The surface this antibody Fv covers is largely helical, with a tryptophan and small nonpolar side chains set among serines and charged residues. It belongs to the target protein, Bacteriocin-protection, YdeI or OmpD-Associated. Every structure and every effect on binding described here comes from computation, not experiment.

Target sequence: MALRRDINPMPDWIRSELVSRGVLAAYEARPDYQRNDYLGWIERAKRAETRCKRLDQMLEELERGGVYMRMAWKG

Starting design: VH: QITLKESGPTLVKPTQTLTLTCSFSGFSLNGYGVKLGWIRQPPGKALEWLALIFKKDSVEHTTSLKTRLTISKDTSKNQVVLTMTNMDPVDTATYYCARMPSPVLLSDDNQAIWGQGTTVTVSS VL: ELVLTQPPSVSAAPGQKVTISCSGSSSEIGLLSVSWYQQLPGTAPKLLIYDNNKRPSGIPDRFSGSKSGTSATLGITGLQTGDEADYYCGTGATSGNPGVFGGGTELTVL

Predicted starting complex, target first:
């Protein structure tokens, strides 16, 4: 089943982190599924350590480019 | 128990370099979600950002002051050092070191604490 | 550049409610988490509200926060004389900037 219909709204705190790191434009340039799945993935974390690690991974992948969930991606 | 304390000279002369140390305990700069701020407040005036330290090697400086500010970190001593060059009487203020709120942390872990501040007077 | 505008002062009687506004100069405040700080006379600021409406442990629920559009609001109910203080709104960092504070609001309890 396609997961595109499960929309994860952008929380203000994640948007603030994207702005703070200077990668909001890089995030917005990602395909819909990457943007939505990043948010769902981060928010499903139950421990602060895991939430932070997932946030940091998204931010790093957006800064570097060409990577999605540790896999090469051409955008 | 998170604590932060600012230390350094309370009086400097114009053109001198100010060096302030933030000594903290109860957390590490390398900890998850940690953000540490330097903020100042001139007498009777509003809070003014100087710098934000997040992640080991990431620092944001206030644009108008960035050529005068240097941040150095000593994670092993739990210290952050602010250096501000070419001090002027308008830089007279109370200087604060603070652990900033971090929404990535769950509410039970989100402790944002300010130091007591140190007052620095810039005068001949 | 984001500028946060607060009223310079507000006042109310003990037991009443007061609100303090924080208006952004641009839509950017609508996109960012807002925090509120209390500064009692002669003391360092203390966090009251983070992420728009969340209270850290130890902050009573008579302090509340909200955000709508380009404006954020701190609400204080059951005013006490000990609530006389300066109140600041703030956002976190933007690229190239560590954050923004509002100009502060002086609350007087009459």
């Amino acid at each position: 089943m396609a997961l595109r219909r499960d929309i994860n709204p952008m929380p203000d705190w994640i948007r603030s982190e994207l702005v703070s790191r200077g990668v909001l434009a890089a995030y917005e340039a990602r395909p819909d599924y990457q943007r939505n799945d990043y948010l769902g993935w981060i928010e499903r974390a139950k421990r602060a350590e895991t939430r932070c690690k997932r946030l940091d991974q998204m931010l790093e992948e957006l800064e570097r480019g060409g990577v999605y969930m540790r896999m090469a991606w051409k955008g | 128990q998170i604590t932060l304390k600012e230390s350094g000279p309370t009086l400097v002369k114009p053109t001198q370099t100010l060096t302030l140390t933030c000594s903290f305990s109860g957390f590490s700069l390398n900890g998850y979600g940690v953000k540490l701020g330097w903020i100042r407040q001139p007498p009777g005036k509003a809070l003014e950002w100087l710098a934000l330290i997040f992640k080991k090697d990431s620092v944001e400086h206030t644009t108008s002051l960035k050529t005068r500010l240097t941040i150095s970190k000593d994670t092993s001593k739990n210290q952050v050092v602010l250096t501000m060059t070419n001090m002027d009487p308008v830089d007279t203020a109370t200087y604060y070191c603070a652990r900033m709120p971090s929404p990535v942390l769950l509410s039970d872990d989100n402790q944002a604490i300010w130091g007591q501040g140190t007052t620095v007077t810039v005068s001949s | 550049e984001l500028v946060l505008t607060q009223p310079p002062s507000v006042s109310a009687a003990p037991g009443q409610k007061v609100t303090i506004s924080c208006s952004g100069s641009s839509s950017e405040i609508g996109l960012l988490s807002v925090s509120w700080y209390q500064q009692l006379p002669g003391t360092a600021p203390k966090l009251l509200i983070y992420d728009n409406n969340k209270r850290p442990s130890g902050i009573p629920d008579r302090f509340s926060g909200s955000k709508s559009g380009t404006s954020a609001t701190l609400g204080i109910t059951g005013l006490q004389t000990g609530d006389e203080a300066d109140y600041y709104c703030g956002t976190g960092a933007t690229s190239g900037n560590p954050g923004v504070f509002g100009g502060g609001t002086e609350l007087t309890v009459l």

Numbering runs sequentially along each chain. Antibody residues are marked heavy or light, and all others belong to the target.

Initially, heavy P103 and V104 rest on target W13, heavy Y32 lies across target E49, C52 and K53, and heavy K35 and K55 pair with target E17 and D56, respectively. The light chain covers the target from D12 to S20.

## Mutant 1

Q: Does heavy D109Q with light N52E help or hurt?

A: It hurts predicted binding badly. Light N52 donates or accepts a hydrogen bond at target D12, while heavy D109 has no consistent partner. The mutant cannot be placed reliably, so repulsion between the new glutamate and D12 is only an inference. The start remains the working design.

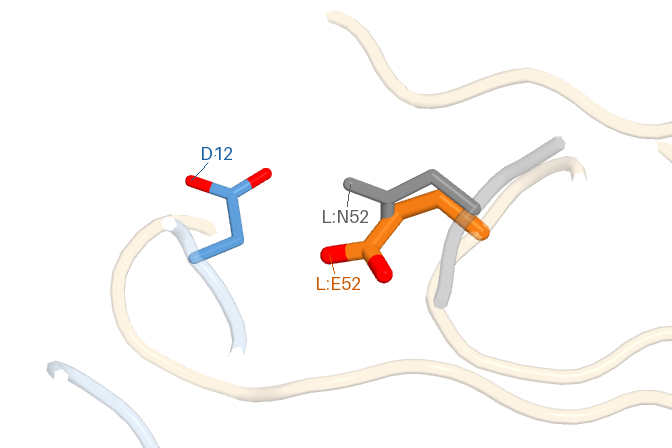
Light N52E beside target D12, with the old side chain gray, the new one orange and the target blue. Dashes in these pictures mark polar contacts in a single prediction; a bond that most other predictions lack is treated as absent in the text.

## Mutant 2

Q: What do heavy K55R and light S33P do to the interaction?

A: Nothing notable in the model, and neither is kept. Proline trades light S33's hydrogen bonds to target W13 and S16 for packing against those residues and D12, while light L32 loses target V19. The arginine preserves the salt bridge to D56 but approaches the similarly charged R21. Gains and losses may cancel.

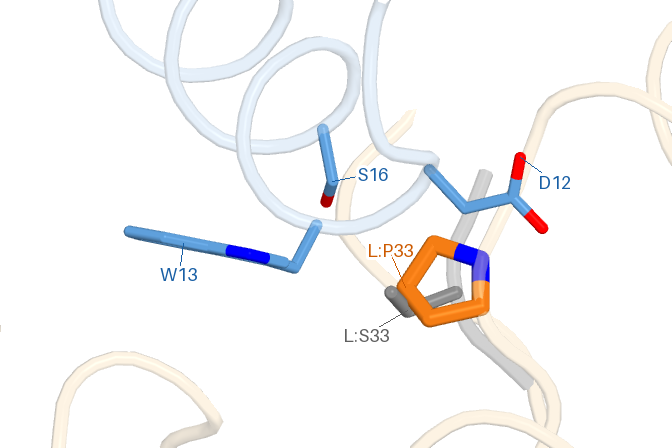
Light S33P with target D12, W13 and S16.

## Mutant 3

Q: Would light S33T with light A93P be preferred over the working design?

A: Yes, it is predicted to bind far better and becomes the working design. Threonine packs against target D12 and W13 in place of serine's hydrogen bonds. Proline only grazes S20, where alanine was packed. The added methyl group may improve the fit and proline may stiffen its loop, but their contributions cannot be separated.

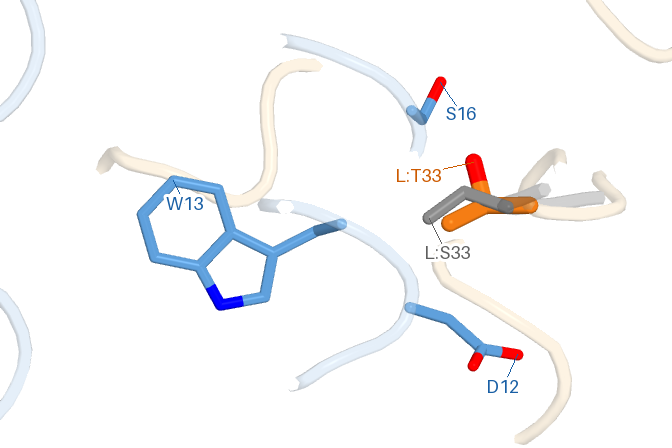
Light S33T with target D12, W13 and S16.

## Mutant 4

Q: Do heavy L106Q and light T33V make the antibody stickier?

A: No, it is modelled as less sticky, and both are dropped. Glutamine gives up leucine's packing against target R51 and merely brushes W13. Valine keeps threonine's contacts and adds S16, and light T94 gains contacts too, but light K67 loses its salt bridge to target D12. The missing leucine, hydroxyl or bridge could each matter.

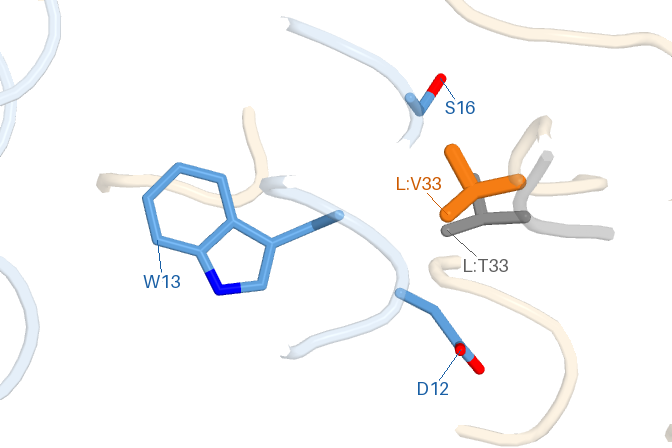
Light T33V with target D12, W13 and S16.

## Mutant 5

Q: Is the mutant with heavy Y32H, light L32N and light N52Y predicted to bind more strongly?

A: No, it is predicted to bind far more weakly and is set aside. In the working design, heavy Y32 hydrogen-bonds to target E49, light L32 covers target S16 and V19, and light N52 bonds to target D12. Disturbing all these areas together may be too much, though no dependable structure shows what the new residues do.

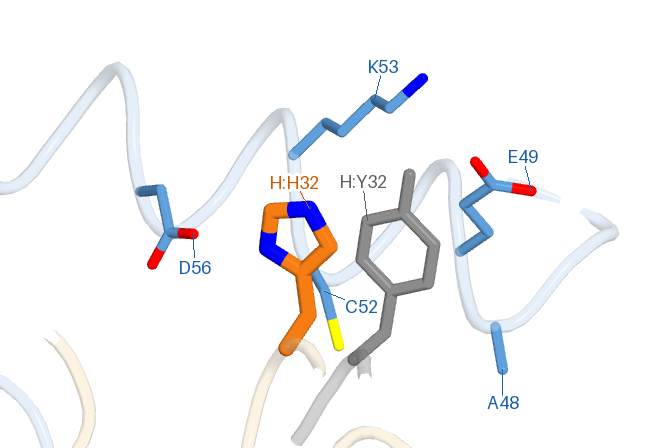
Heavy Y32H with target A48, E49, C52, K53 and D56.

## Mutant 6

Q: After heavy G33S, light L31I and light P93N, does binding go down?

A: Yes, predicted binding falls, so the working design stands. Serine adds a hydrogen bond to target D56, and asparagine a backbone bond to S20, where their predecessors made only glancing contact with the target. However, heavy K55 loses its bridge to target D56, and isoleucine keeps V19 but not R15. The new bonds apparently fail to repay those losses.

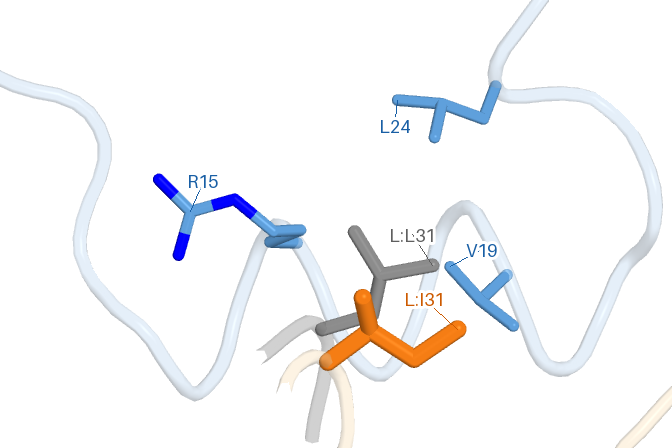
Light L31I with target R15, V19 and L24.

## Mutant 7

Q: Do heavy S58R, heavy V104P and light N53S help or hurt?

A: They help predicted binding, and all three enter the working design. Proline loses valine's backbone hydrogen bond to target R51 but extends the packing from W13, R51 and C52 to A48. The antibody shifts, bringing heavy L105 onto target A48 and light D51 into a hydrogen bond with target W13's backbone.

A better-seated heavy loop is a plausible explanation, though there are costs. Heavy R58 nears target R21 and light D51 nears target D12, both pairings of like charges. Heavy Y32 loses its hydrogen bond, heavy K55 its salt bridge and heavy L106 its packing. Light position 53 has no lasting contact before or after.

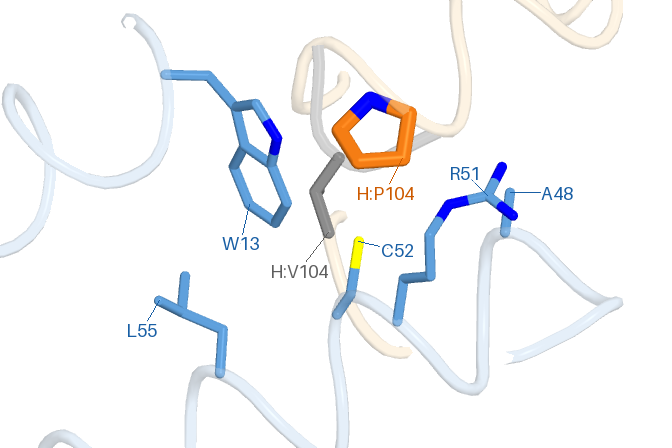
Heavy V104P with target W13, A48, R51, C52 and L55.

## Mutant 8

Q: What do heavy R58Q and light S95V do to the interaction?

A: The computed interaction holds level, and neither is adopted. Glutamine replaces the positive charge near target R21 with packing and hydrogen-bonds to S20's backbone. Valine, like serine, only skims the surface. Heavy K55 regains its bridge while light D51 loses its hydrogen bond. The contacts look better overall and do not explain the tie.

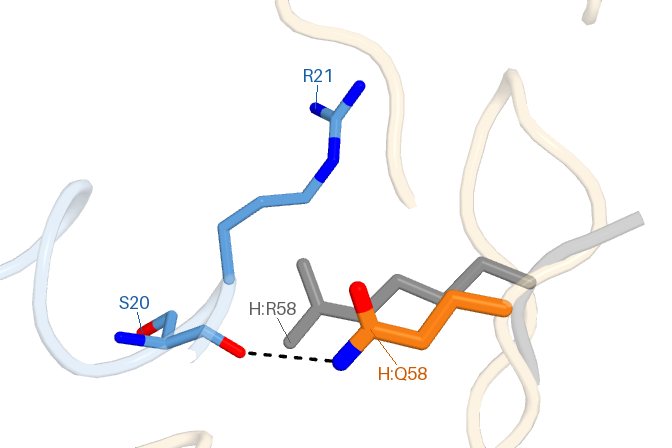
Heavy R58Q with target S20 and R21, the old antibody overlaid on the new pose.

## Mutant 9

Q: Would heavy K55R with light P93N be preferred over the working design?

A: No, neither design is expected to bind better, so nothing changes. Arginine, like lysine in this pose, scarcely reaches target D56. Light P93 now bonds to target S20 through its backbone, and asparagine does the same, which suggests that this bond needs no particular side chain.

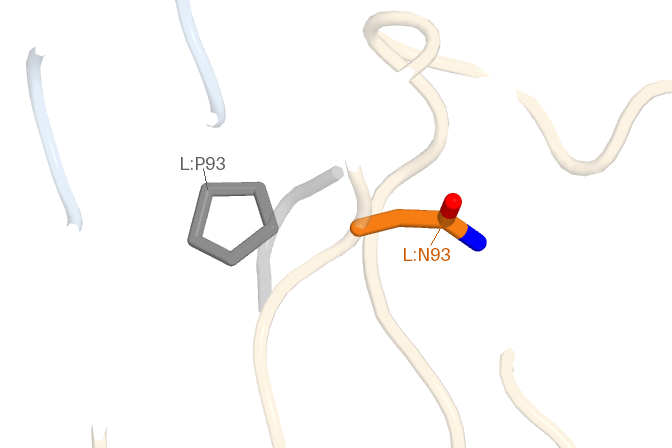
Light P93N, the old antibody overlaid on the new pose, with no target residue near enough to draw.

## Mutant 10

Q: Do heavy Y32N and heavy K35Y make the antibody stickier?

A: No, it is predicted to be much less sticky, and both are rejected. Tyrosine at heavy 35 loses lysine's salt bridge to target E17 and finds no substitute. Asparagine at heavy 32 keeps target C52 and K53 but exchanges E49 for D56. Losing the bridge, the aromatic ring or both probably outweighs the restored pairing of heavy K55 with target D56.

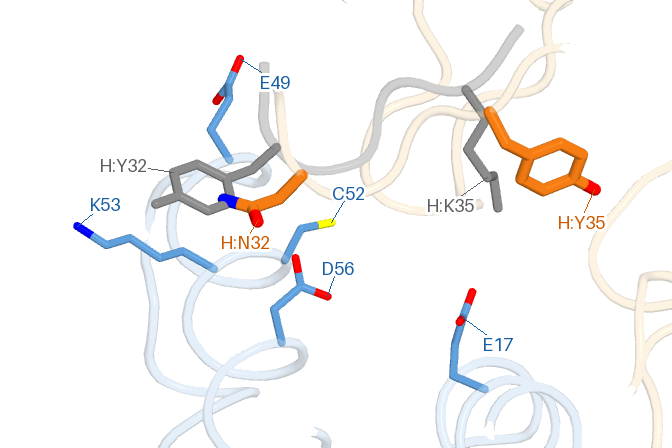
Heavy Y32N and K35Y with target E17, E49, C52, K53 and D56.

## Mutant 11

Q: Is the mutant with heavy G33F and light L32H predicted to bind more strongly?

A: No, it is predicted to bind more weakly and is not kept. Where glycine hardly meets target C52, phenylalanine presses against C52, L55, D56 and L59. Histidine retains V19 and hydrogen-bonds to S16. But the antibody moves, and heavy P104 loses target A48 and C52. The large ring may win its contacts at that loop's expense.

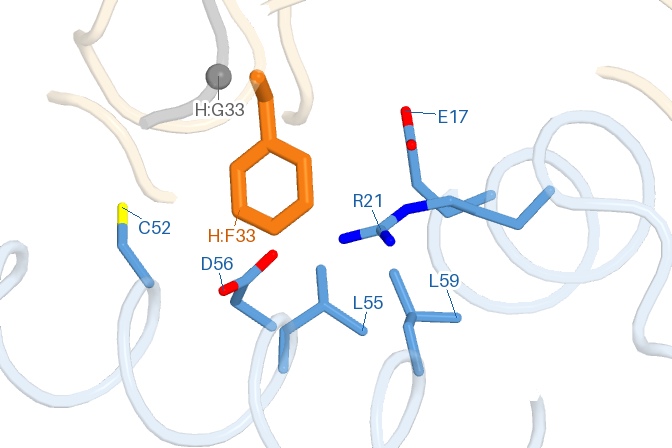
Heavy G33F with target E17, R21, C52, L55, D56 and L59, the old antibody overlaid on the new pose.

## Mutant 12

Q: After heavy P104L and heavy D108E, does binding go down?

A: Yes, it drops in the model, and the working design stays. Leucine keeps target W13, R51 and C52 but reaches L55 instead of A48. Glutamate loses aspartate's contact with A48, and heavy L105 leaves it too. Uncovering this small nonpolar residue may cost more than the polar contacts recovered elsewhere can return.

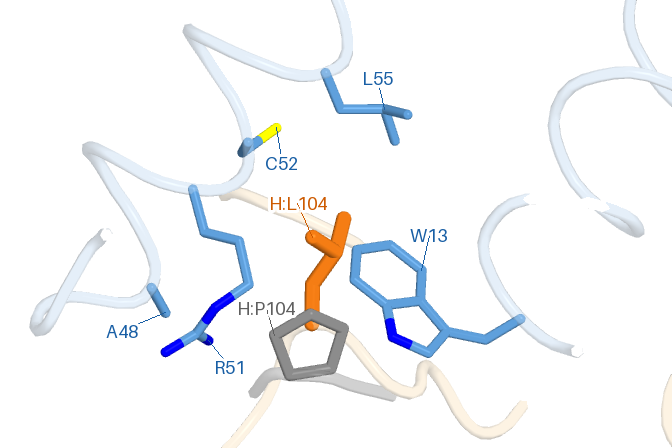
Heavy P104L with target W13, A48, R51, C52 and L55.

## Mutant 13

Q: Do heavy K55R, heavy V59K and light P93N help or hurt?

A: Neither, by prediction, and none is carried forward. Arginine turns a marginal contact with target D56 into a salt bridge, asparagine preserves the backbone bond to S20, and heavy position 59 remains without a regular partner. A bridge to D56 seems insufficient to improve this interface, perhaps because pairing charges means stripping water from them.

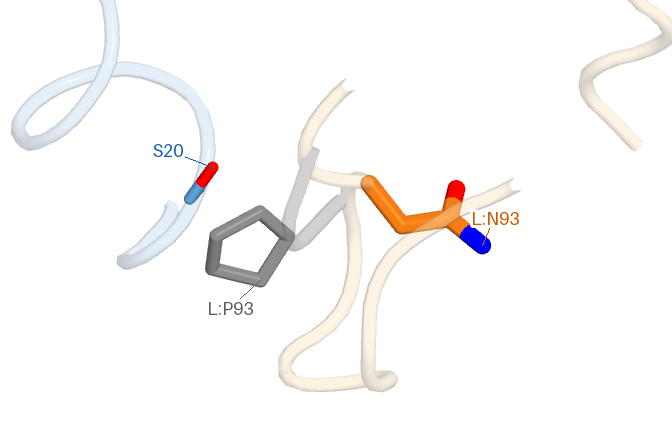
Light P93N with target S20.

## Mutant 14

Q: What do heavy G33V, light L32Q and light D51R do to the interaction?

A: They greatly loosen the modelled interaction and are discarded. Valine adds packing against target E17 and L55, and glutamine bonds to S16 and S20 while keeping V19. Arginine removes the negative charge near D12 but swaps a hydrogen bond to W13's backbone for packing. Heavy P104 loses target A48. Added bulk may disturb the fit, although the contacts do not explain so large a fall.

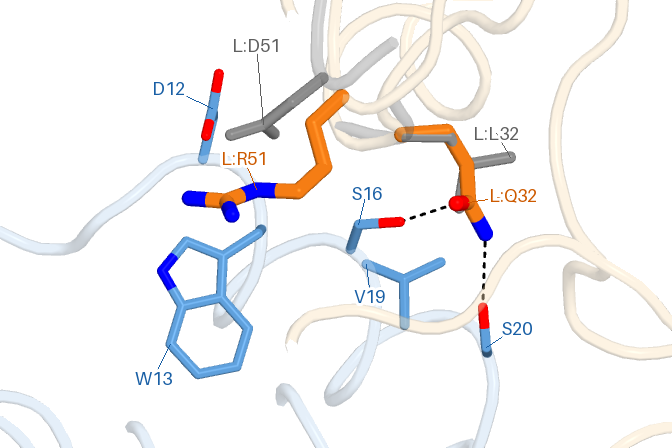
Light L32Q and D51R with target D12, W13, S16, V19 and S20.

## Mutant 15

Q: Would light E28M with light P93S be preferred over the working design?

A: No, computed binding is about equal, and the working design is retained. Methionine loses glutamate's contact with target V19, serine keeps proline's backbone bond to S20, and heavy S102 gains a hydrogen bond to target E17. The contact made by light E28 seems either minor or easily offset.

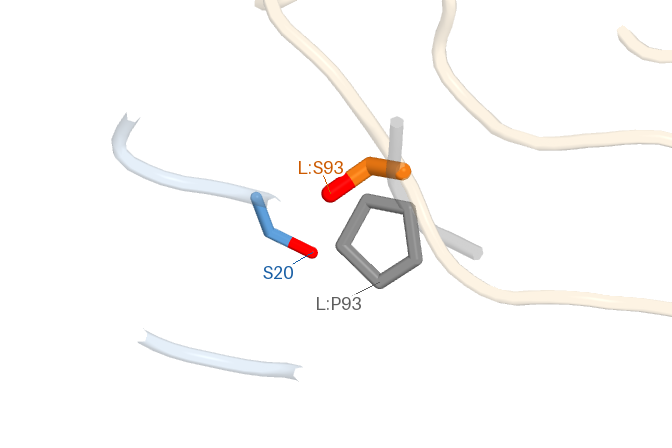
Light P93S with target S20.

## Mutant 16

Q: Do heavy Y32E and heavy P104L make the antibody stickier?

A: No, it is expected to be less sticky, so neither stays. Glutamate keeps tyrosine's contacts with target E49 and K53, but loses C52 and brings a negative charge near D56. Leucine again misses A48, which proline covers. Repulsion and poorer packing are both reasonable suspects.

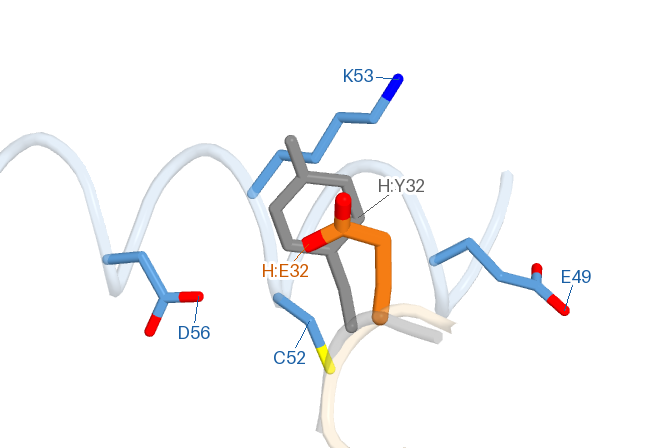
Heavy Y32E with target E49, C52, K53 and D56.

## Mutant 17

Q: Is the mutant with light T33K, P93Y and S95Q predicted to bind more strongly?

A: No, the prediction is weaker binding, and the replacements are dropped. Lysine gains a salt bridge to target D12 but loses threonine's backbone bond to S16. Tyrosine and glutamine extend their positions' contacts to R21. Meanwhile, heavy K35 loses target E17 and light L32 loses target V19, suggesting that the longer side chains displace more valuable contacts.

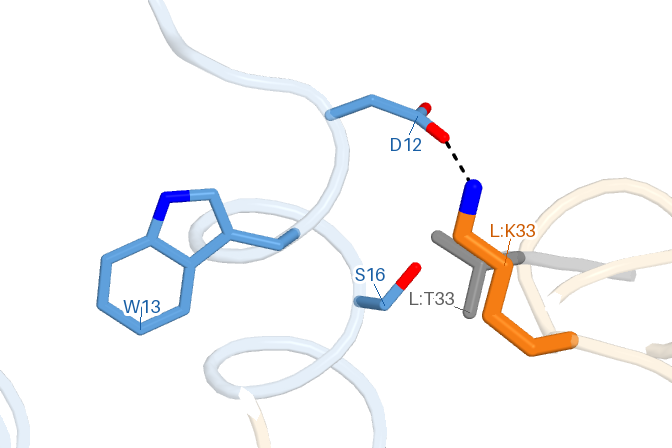
Light T33K with target D12, W13 and S16.

## Mutant 18

Q: After light L31G and light L32P, does binding go down?

A: Yes, modelled binding declines, and both leucines stay. Glycine only brushes target R15 and V19, against which light L31 was packed. Proline keeps target V19 but loses S16. Shrinking this nonpolar cover probably costs more than heavy S102 gains by bonding to target E17.

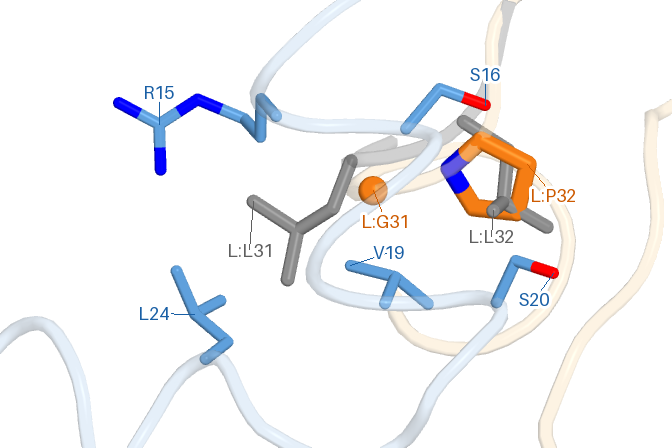
Light L31G and L32P with target R15, S16, V19, S20 and L24.

## The resulting design

The best design overall is mutant 7, predicted to bind far better than the start, with a confidently modelled interface. It carries light S33T and A93P from mutant 3, plus heavy S58R, heavy V104P and light N53S.

Final design: VH: QITLKESGPTLVKPTQTLTLTCSFSGFSLNGYGVKLGWIRQPPGKALEWLALIFKKDRVEHTTSLKTRLTISKDTSKNQVVLTMTNMDPVDTATYYCARMPSPPLLSDDNQAIWGQGTTVTVSS VL: ELVLTQPPSVSAAPGQKVTISCSGSSSEIGLLTVSWYQQLPGTAPKLLIYDNSKRPSGIPDRFSGSKSGTSATLGITGLQTGDEADYYCGTGPTSGNPGVFGGGTELTVL

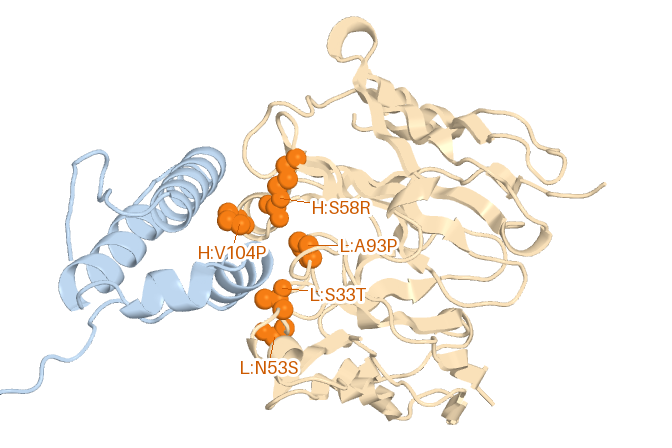
The whole final complex, with the target pale blue, the antibody pale orange and side chains that differ from the start as orange spheres.

## What this target wants

Because every mutant combines replacements, the preferences at individual positions are inferences. On the heavy chain, the predictions favor compact nonpolar cover from P103, P104 and L105 over target W13, A48, R51 and C52. They also favor tyrosine at heavy 32 across target E49, C52 and K53, glycine at heavy 33, and lysine at heavy 35 paired with target E17.

On the light chain, they favor leucines at 31 and 32 around target V19, a small threonine at 33 against target D12 and S16, and a neutral asparagine at 52 bonded to target D12. Light 93 holds target S20 through its backbone, and proline, asparagine and serine all appear acceptable there. Heavy 55 and 58 also allow some variation.

The predictions argue against acidic replacements facing target D12 or D56, against larger side chains at heavy 33, and against uncovering target A48 or breaking the bridge to E17. They favor preserving this close fit over adding contacts that disturb it.